# Fitting an antibody to a DUF2004 domain

An asparagine sits in a short helix, one turn along from a tyrosine, with glycine-containing loops nearby. This patch belongs to the target, a DUF2004 domain-containing protein from Planctomycetota, and the binder is an antibody Fv. Nothing here was measured: all structures and binding effects are computed predictions.

Target sequence: MNANLIETARRSILSAGIQSEDYPGIGLFVSHHIDELPADYWMNQTGTAKPSADAILNLLEAMEIDDEEADLDEEGEMVIDFTLPGEATQYLLSVTLDSDGQVSDIDMES

Starting Fv: VH: QVQLQETGGGLVQPGASMKLSCKASGFTFTEYNIYWVRQRPGQGLEWVAWIEPADGETDYNDKVKGRATITRDTSSNTAYLQMSSLTSEDTAVYYCARLPVLSNYWGQGTTVTVSS VL: DIVLTQTPLTLPVSPGQRATISCRASQSLKSININYLQWYQQKPGQPPKLLVYWANRLQSGVPARFSGSGSGTDFTLTIHPVEPEDFATYFCQQSTNGSYTFGGGTKLEIK

Computed backbone of the complex, before any changes:
Amino acid sequence: MNANLIETARRSILSAGIQSEDYPGIGLFVSHHIDELPADYWMNQTGTAKPSADAILNLLEAMEIDDEEADLDEEGEMVIDFTLPGEATQYLLSVTLDSDGQVSDIDMES
Amino acid sequence: QVQLQETGGGLVQPGASMKLSCKASGFTFTEYNIYWVRQRPGQGLEWVAWIEPADGETDYNDKVKGRATITRDTSSNTAYLQMSSLTSEDTAVYYCARLPVLSNYWGQGTTVTVSS
Amino acid sequence: DIVLTQTPLTLPVSPGQRATISCRASQSLKSININYLQWYQQKPGQPPKLLVYWANRLQSGVPARFSGSGSGTDFTLTIHPVEPEDFATYFCQQSTNGSYTFGGGTKLEIK
Repeated sequence: MNANLIETARRSILSAGIQSEDYPGIGLFVSHHIDELPADYWMNQTGTAKPSADAILNLLEAMEIDDEEADLDEEGEMVIDFTLPGEATQYLLSVTLDSDGQVSDIDMES
Repeated sequence: QVQLQETGGGLVQPGASMKLSCKASGFTFTEYNIYWVRQRPGQGLEWVAWIEPADGETDYNDKVKGRATITRDTSSNTAYLQMSSLTSEDTAVYYCARLPVLSNYWGQGTTVTVSS
Repeated sequence: DIVLTQTPLTLPVSPGQRATISCRASQSLKSININYLQWYQQKPGQPPKLLVYWANRLQSGVPARFSGSGSGTDFTLTIHPVEPEDFATYFCQQSTNGSYTFGGGTKLEIK
């Protein structure tokens, strides 16, 4: 996986943030997991039971693309999936990058 | 570089009070709980207190509750542990630490010796 | 409070052998898919160093000869092969309910 594209995708999530009108999935991802994951998870991951939205988004890890079954667009679009550490959730934040490496979508998926 | 530096240890008479400092650097102080953990000579580790620097929320080990106060100053990135009515059982190395598993850091410790 | 009981208190081994250290919790440390148990190494005059977190995950920079296992209430740290720099005291630690309690320690000694 291209490390430059992963960092571009990560930065796009952080830059858009939970108030993004274009990508409401970011806010949904944060609000869902604040409510669903226990305080011990947040204490262990972030050092506080009351992490900020940015602290949560900074925990996101890019998932490894699993062999040739990766969902790659033949026109050069790429999807990079992010999730929380520890296999704590089935949900993802998926960033779609176009052939120029520009973000075209960010969405919460399961 | 993340650093935690304890100061304020030394020799103290029984019944006296002490105040230890933990100066933090290299990270956003308000994002992490700060723990005080002590180790009596030749013994294991025992948590003493923690503070959440953003809002000042605290908790204490039952063994020190009532005579320990943990505070912080977010302008100087410093946490403090104050204890009163010291006894020989409070003789220990006192560490300050961040204990999240992906950002675990400990200071070098400061030694408090309570003896007459 | 959660009590962590470590055995043995002292473990003599020769370099090259396997060391196995046990930690038992008074109640389950498992929540969702995570066991909130850590292992630390401490050498004289130094603060503790995190080796293993969440029972079986190796901290960055820790040699692969260290491994953790277990779930719920019973946990094990294994060192194989033991190297000369591994002679130290080892502590388990639990991180549930905002409370961080430690086991009593196991001193790994040269046989």

Antibody residues are marked HC (heavy chain) or LC (light chain) and numbered sequentially along each chain, without a standard antibody scheme. Unmarked residues belong to the target. Each variant is built from the best design so far and compared with it.

## 1. HC E52D and HC P100V

HC Glu52 in CDR-H2 and HC Pro100 in CDR-H3 have no known contacts, because the starting Fv cannot be placed reliably on the target. Would you call HC E52D with HC P100V a predicted gain or loss for binding?

Seemingly a large gain, and both swaps are carried forward. In the pose that emerges, HC Val100 rests against Gln45 and HC Asp52 grazes Thr48. Removing proline may let CDR-H3 adjust to the helix, though the shorter acid could matter as much.

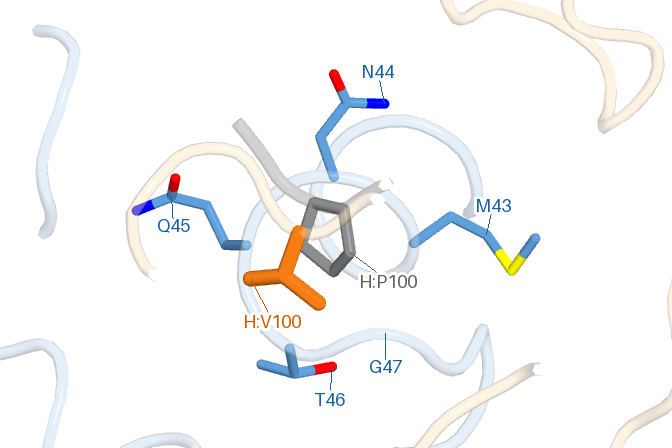
HC P100V beside target residues Met43 to Gly47, with the old side chain gray, the new one orange and the target's residues blue. Throughout, dashed lines are the polar contacts of just the one model drawn; some don't hold up in repeat predictions, and the text doesn't count them.

## 2. LC Y36Q

LC Tyr36 in CDR-L1 lies against Asp40, Tyr41 and Asn44 and hydrogen-bonds to the Tyr41 backbone. Is predicted binding tighter or looser after LC Y36Q?

Much looser, and the variant has no dependable pose. Glutamine can still form hydrogen bonds, so the likelier problem is the loss of a broad, rigid ring covering this face of the helix. The tyrosine stays.

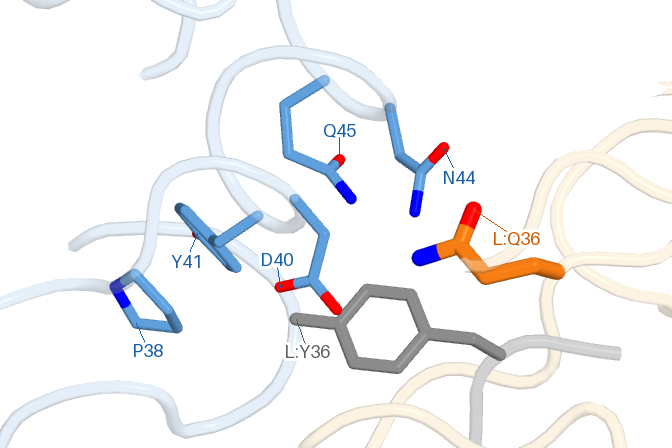
LC Y36Q near the target's Asp40, Tyr41 and Asn44.

## 3. HC V100N and LC N97R

HC Val100 touches Gln45, while LC Asn97 in CDR-L3 bonds to Asp40 through its backbone. Is HC V100N with LC N97R an expected upgrade over the best design so far?

No, it is a predicted downgrade, and neither swap is kept. LC Arg97 retains the backbone bond, but HC Asn100 touches Thr46 and Gly47 instead of Gln45. HC Val101 loses its contact with Asn44, and LC Tyr36 its bond to Tyr41. A polar residue may seat CDR-H3 less well, although the arginine cannot be cleared of blame.

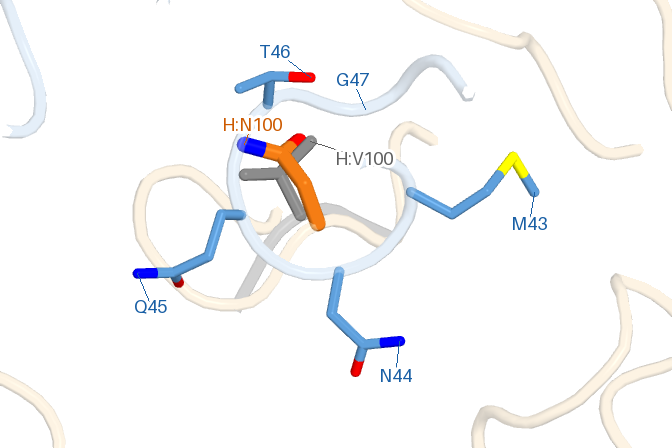
HC V100N beside the target's Gln45, Thr46 and Gly47.

## 4. HC V100Q and LC W54H

HC Val100 still meets Gln45. LC Trp54 in CDR-L2 spans Tyr41, Asn44, Gln45, Pro85 and Gly86, and hydrogen-bonds to Asn44. In your view, will HC V100Q with LC W54H be modelled as a gain or a loss?

Seemingly a heavy loss, with no trustworthy pose, so the pair is dropped. Histidine is probably too small to bridge helix and loop as tryptophan does. HC position 100 has also turned polar again, and the two effects cannot be separated.

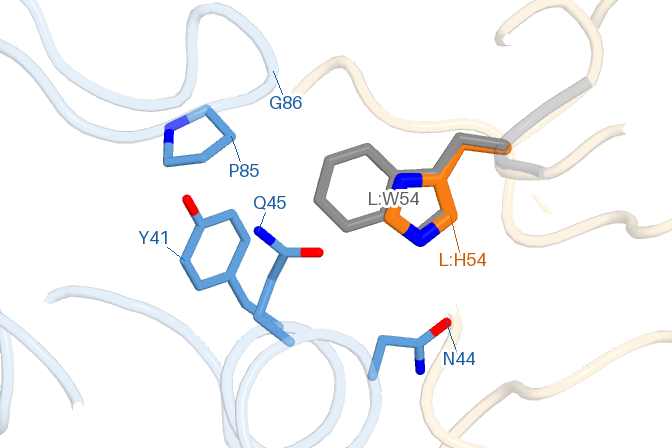
LC W54H, laid onto the earlier design's pose, near the target's Tyr41, Asn44, Gln45, Pro85 and Gly86.

## 5. HC Y32V and LC I34Q

HC Tyr32 in CDR-H1 leans on Thr46, and LC Ile34 in CDR-L1 on Tyr41 and Gly86. Tighter or looser computed binding after HC Y32V and LC I34Q?

Neither, really, so the best design so far stands. HC Val32 only brushes Thr46 and Gly47, while HC Val100 picks up Thr46. LC Gln34 stays against Gly86 and bonds to its backbone, but both it and LC Tyr36 lose hold of Tyr41. The new contacts may simply offset the lost ones.

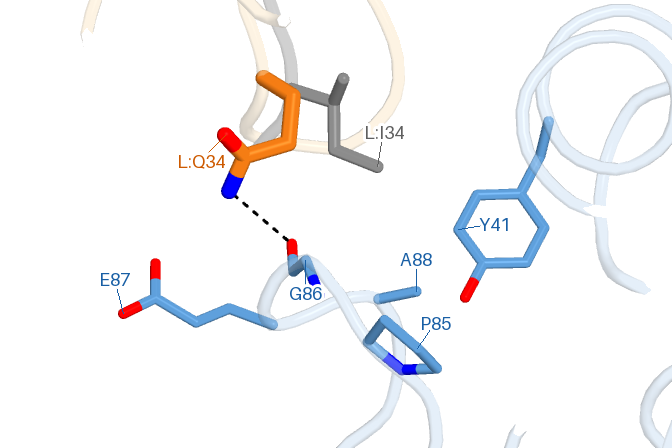
LC I34Q near the target's Tyr41 and the loop from Pro85 to Ala88.

## 6. LC S95P

LC Ser95 in CDR-L3 hydrogen-bonds to Asn44 through both its backbone and its side chain. Does LC S95P count as a predicted upgrade?

No, it is a downgrade and is discarded. LC Pro95 merely skims Asp40 and Asn44. LC Trp54 no longer lies snugly against Asn44, and LC Tyr36 loses its Asp40 contact and its Tyr41 bond. New contacts from HC Trp50 to Met43 and HC Val100 to Thr46 do not compensate. Proline has neither a hydroxyl nor a backbone NH, and it restricts the loop, which probably makes it a poor partner for the Asn44 amide.

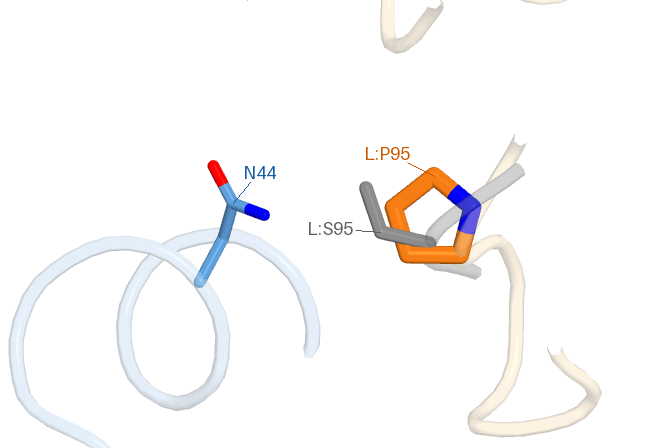
LC S95P beside the target's Asn44.

## 7. LC Y36F

LC Tyr36 covers Asp40, Tyr41 and Asn44, with a hydrogen bond to the Tyr41 backbone. Would you expect LC Y36F to be a gain or a loss for binding?

Seemingly a gain, and this becomes the best design so far. LC Phe36 covers the same residues without the bond. LC Ile32 gains Tyr41 and leaves Ala88, LC Arg57 reaches Gly86, and LC Tyr100 bonds to Asn44, while LC Asn33 releases the Glu87 backbone.

Set beside LC Y36Q, this suggests that the ring is what matters. A partly buried hydroxyl must pay for shedding water, and its bond may not have covered that cost.

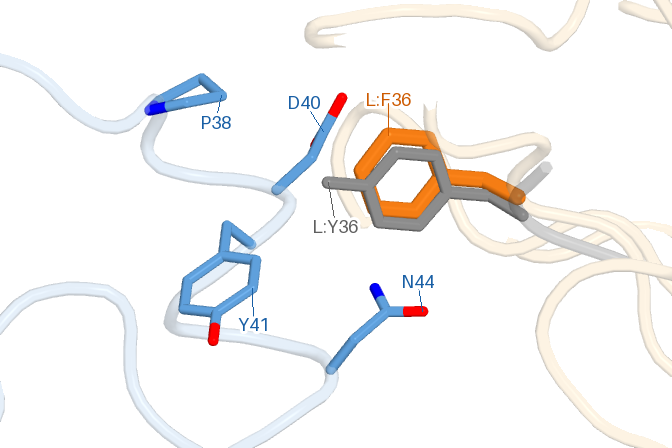
LC Y36F against the target's Asp40, Tyr41 and Asn44.

## 8. HC S103G and LC S99R

Neither HC Ser103 in CDR-H3 nor LC Ser99 in CDR-L3 has a lasting contact with the target. Does the prediction turn tighter or looser after HC S103G and LC S99R?

It hardly moves, and the swaps are left behind. Neither new residue engages the target, which probably explains the indifference. LC Tyr100 loses its bond to Asn44 at no evident cost.

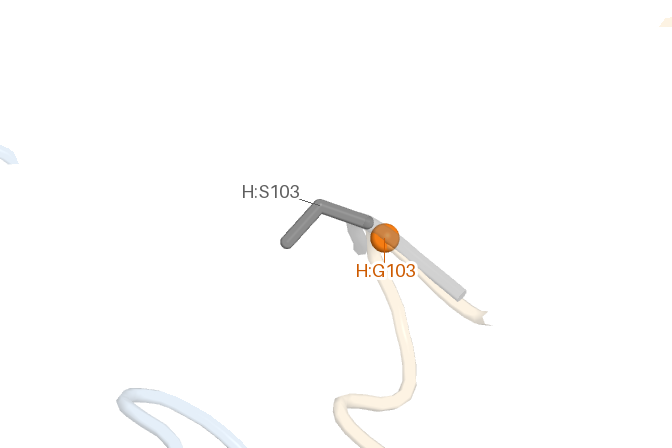
HC S103G, with no target residue close enough to be drawn.

## 9. LC W54I and LC T96N

LC Trp54 lies across Tyr41, Asn44, Gln45 and Gly86 and bonds to Asn44, while LC Thr96 in CDR-L3 touches Asp40. Is LC W54I with LC T96N an upgrade for predicted binding?

No, it is a severe downgrade with no credible pose, and the pair is rejected. Isoleucine is hydrophobic but lacks tryptophan's flat face and NH donor, so hydrophobicity alone may be insufficient here. The CDR-L3 swap could also contribute.

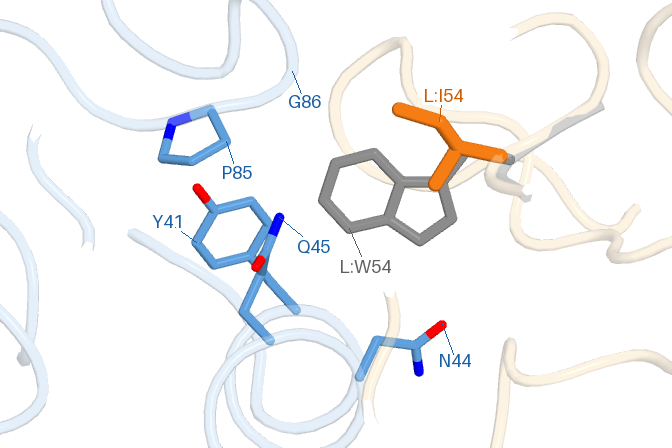
LC W54I, laid onto the earlier design's pose, near the target's Tyr41, Asn44, Gln45 and Gly86.

## 10. HC N33E and LC Q38N

HC Asn33 in CDR-H1 touches Met43 and Gly47, and its backbone bonds to that of Gly47. LC Gln38 in CDR-L1 just reaches Asn44. Is HC N33E with LC Q38N a computed gain or loss, would you say?

Seemingly a large loss, so neither is adopted. HC Glu33 keeps Met43 and the backbone bond but no longer nestles against Gly47, and LC Asn38 still grazes Asn44. A negative charge may sit badly near the loop's carbonyls, but these small contact changes do not explain so large a drop.

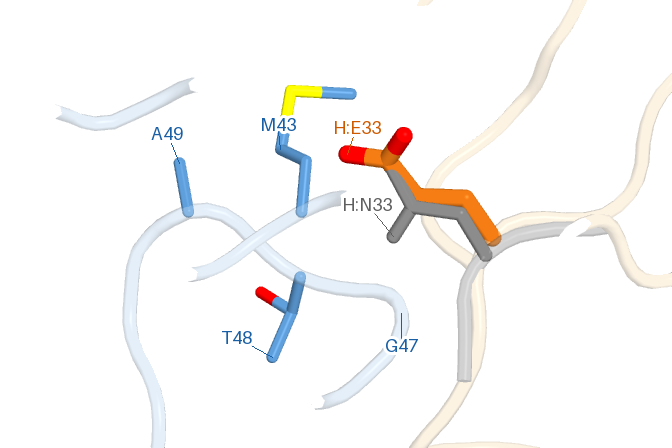
HC N33E near the target's Met43, Gly47, Thr48 and Ala49.

## 11. LC W54G and LC S95D

LC Trp54 and LC Ser95 both hydrogen-bond to Asn44, and the tryptophan also bridges the helix and Gly86. Tighter or looser modelled binding after LC W54G and LC S95D?

Far looser, with no reliable placement, and the variant is abandoned. Glycine removes the whole ring system, while aspartate brings a charge close to Asn44 and the acidic Asp40. Every variant lacking LC Trp54 has lost its pose, which points to that residue, though each also carries a second swap.

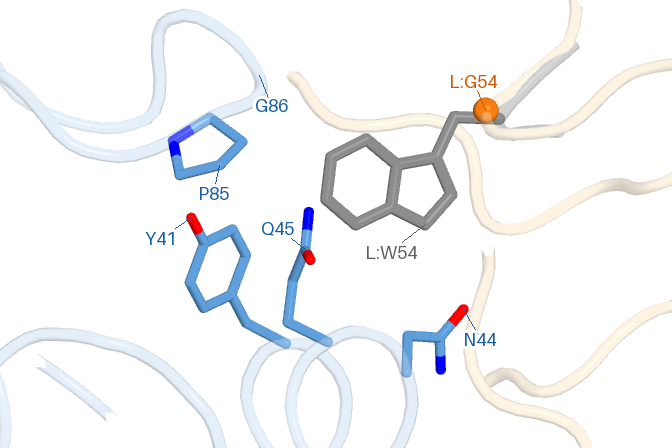
LC W54G, laid onto the earlier design's pose, near the target's Tyr41, Asn44, Gln45 and Gly86.

## 12. LC I32H

LC Ile32 in CDR-L1 sits against Pro38 and Tyr41. Is LC I32H an expected upgrade over the best design so far?

No, it is a predicted downgrade, and isoleucine remains. LC His32 keeps Pro38, adds Leu37 and bonds to the Glu36 backbone, but gives up Tyr41. LC Asn33 regains its bond to the Glu87 backbone, and LC Ile34 gains contact with Gly86. Nonpolar cover for Tyr41 is apparently worth more than these additions.

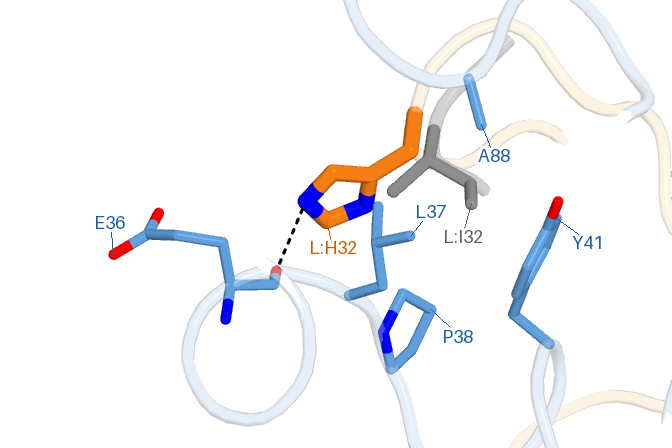
LC I32H among the target's Glu36, Leu37, Pro38 and Tyr41.

## 13. HC Y32G and LC Y100F

HC Tyr32 rests on Thr46, and LC Tyr100 in CDR-L3 hydrogen-bonds to Asn44. Do you expect a gain or a loss from HC Y32G with LC Y100F?

Seemingly a loss for predicted binding, so both are set aside. HC Gly32 only skims Thr46 and Gly47, HC Val100 picks up Thr46, and LC Phe100 makes no persistent contact. The Asn44 bond vanished harmlessly in variant 8, so a floppier CDR-H1 may be part of the cause, though neither swap is tested alone.

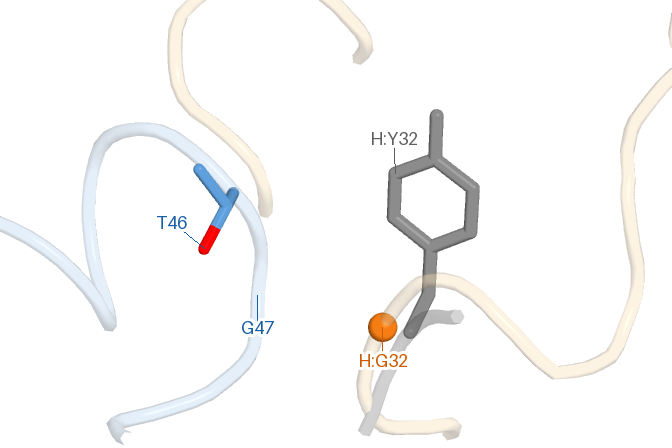
HC Y32G beside the target's Thr46 and Gly47.

## 14. HC Y32P and HC L102P

HC Tyr32 contacts Thr46, while HC Leu102 in CDR-H3 lightly brushes Gln45. Is computed binding tighter or looser after HC Y32P and HC L102P?

Tighter, and both prolines are carried forward. HC Pro32 settles against Gly47, and HC Pro102 still only brushes Gln45. Their neighbours gain more: HC Asn33 adds a bond to the Gly47 backbone, HC Asp52 closes on Thr48, and the HC Val101 backbone bonds to Gln45. Proline may hold these loops in a suitable shape, but the credit belongs to the pair.

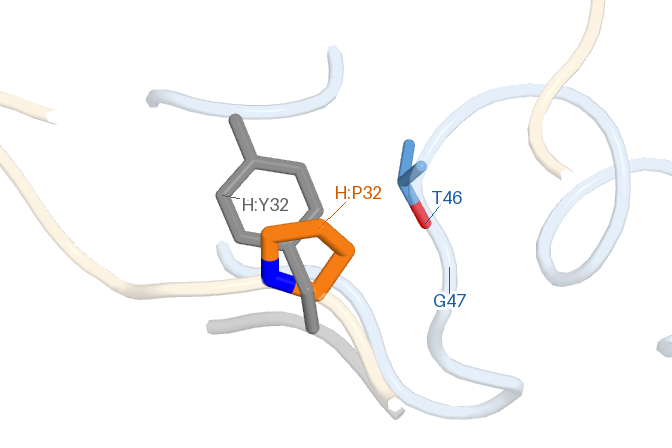
HC Y32P beside the target's Thr46 and Gly47.

## 15. HC P32Y and HC V100I

HC Pro32 lies against Gly47, and HC Val100 against Gln45. Is HC P32Y with HC V100I a predicted upgrade?

No, it is a downgrade, and neither swap is retained. HC Tyr32 returns to Thr46, HC Ile100 spreads over Asn44, Gln45 and Thr46, and LC Trp54 reaches Pro85. However, HC Asp52 eases off Thr48 and LC Tyr100 loses its Asn44 bond. Either the missing proline or the bulkier isoleucine may disturb the fit, despite the wider contact.

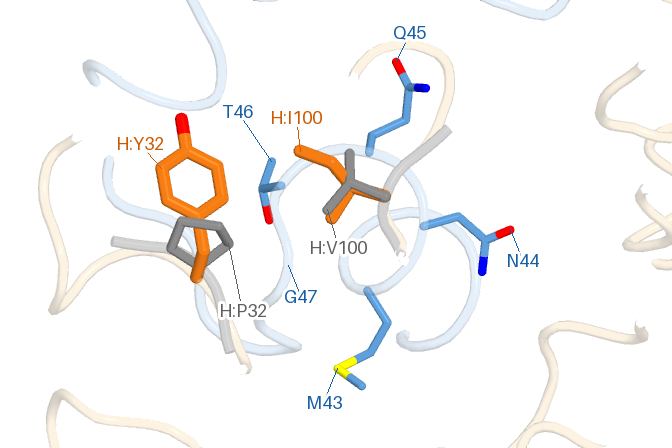
HC V100I and HC P32Y along target residues Met43 to Gly47.

## The resulting design

Variant 14 is the best overall, carrying HC Y32P, HC E52D, HC P100V, HC L102P and LC Y36F. It has a confidently modelled interface and is predicted to bind far better than the start.

Final Fv: VH: QVQLQETGGGLVQPGASMKLSCKASGFTFTEPNIYWVRQRPGQGLEWVAWIDPADGETDYNDKVKGRATITRDTSSNTAYLQMSSLTSEDTAVYYCARLVVPSNYWGQGTTVTVSS VL: DIVLTQTPLTLPVSPGQRATISCRASQSLKSININFLQWYQQKPGQPPKLLVYWANRLQSGVPARFSGSGSGTDFTLTIHPVEPEDFATYFCQQSTNGSYTFGGGTKLEIK

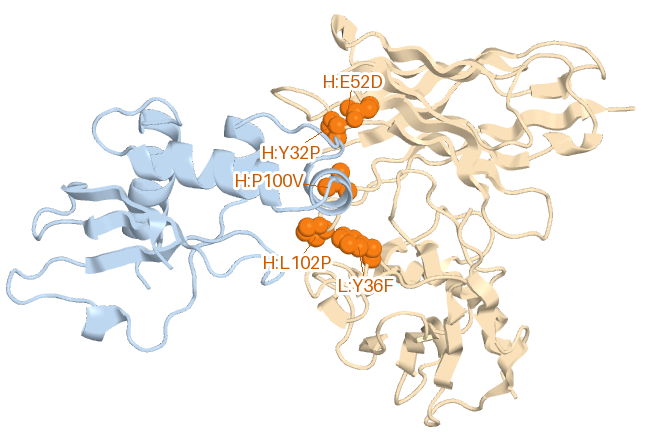
The whole final complex, with the target pale blue, the binder pale orange and side chains that differ from the start as orange spheres.

## What does this target want from a binder?

The predictions favor surrounding Asn44 with hydrogen-bond partners: LC Ser95, LC Trp54 and the HC Val101 backbone, with LC Tyr100 apparently more dispensable. They also favor nonpolar cover for Tyr41, from an aromatic ring at LC 36 (phenylalanine over tyrosine), tryptophan at LC 54 and isoleucine at LC 32. LC Ile34 joins in but seems more tolerant of change.

From Gln45 to Thr48, the favored arrangement has compact valine at HC 100, asparagine at HC 33 to bond with Gly47, aspartate at HC 52 and the prolines at HC 32 and HC 102. HC Trp50 against Met43 and a salt bridge from HC Asp55 to Lys50 complete the model, though neither position was varied.

The clearest things to avoid are glutamine at LC 36, proline at LC 95 and histidine at LC 32. Paired swaps also argue against replacing LC Trp54, making HC 100 polar or placing an acid at HC 33. Across these predictions, an extra hydrogen bond or a wider contact is no guarantee of a better design.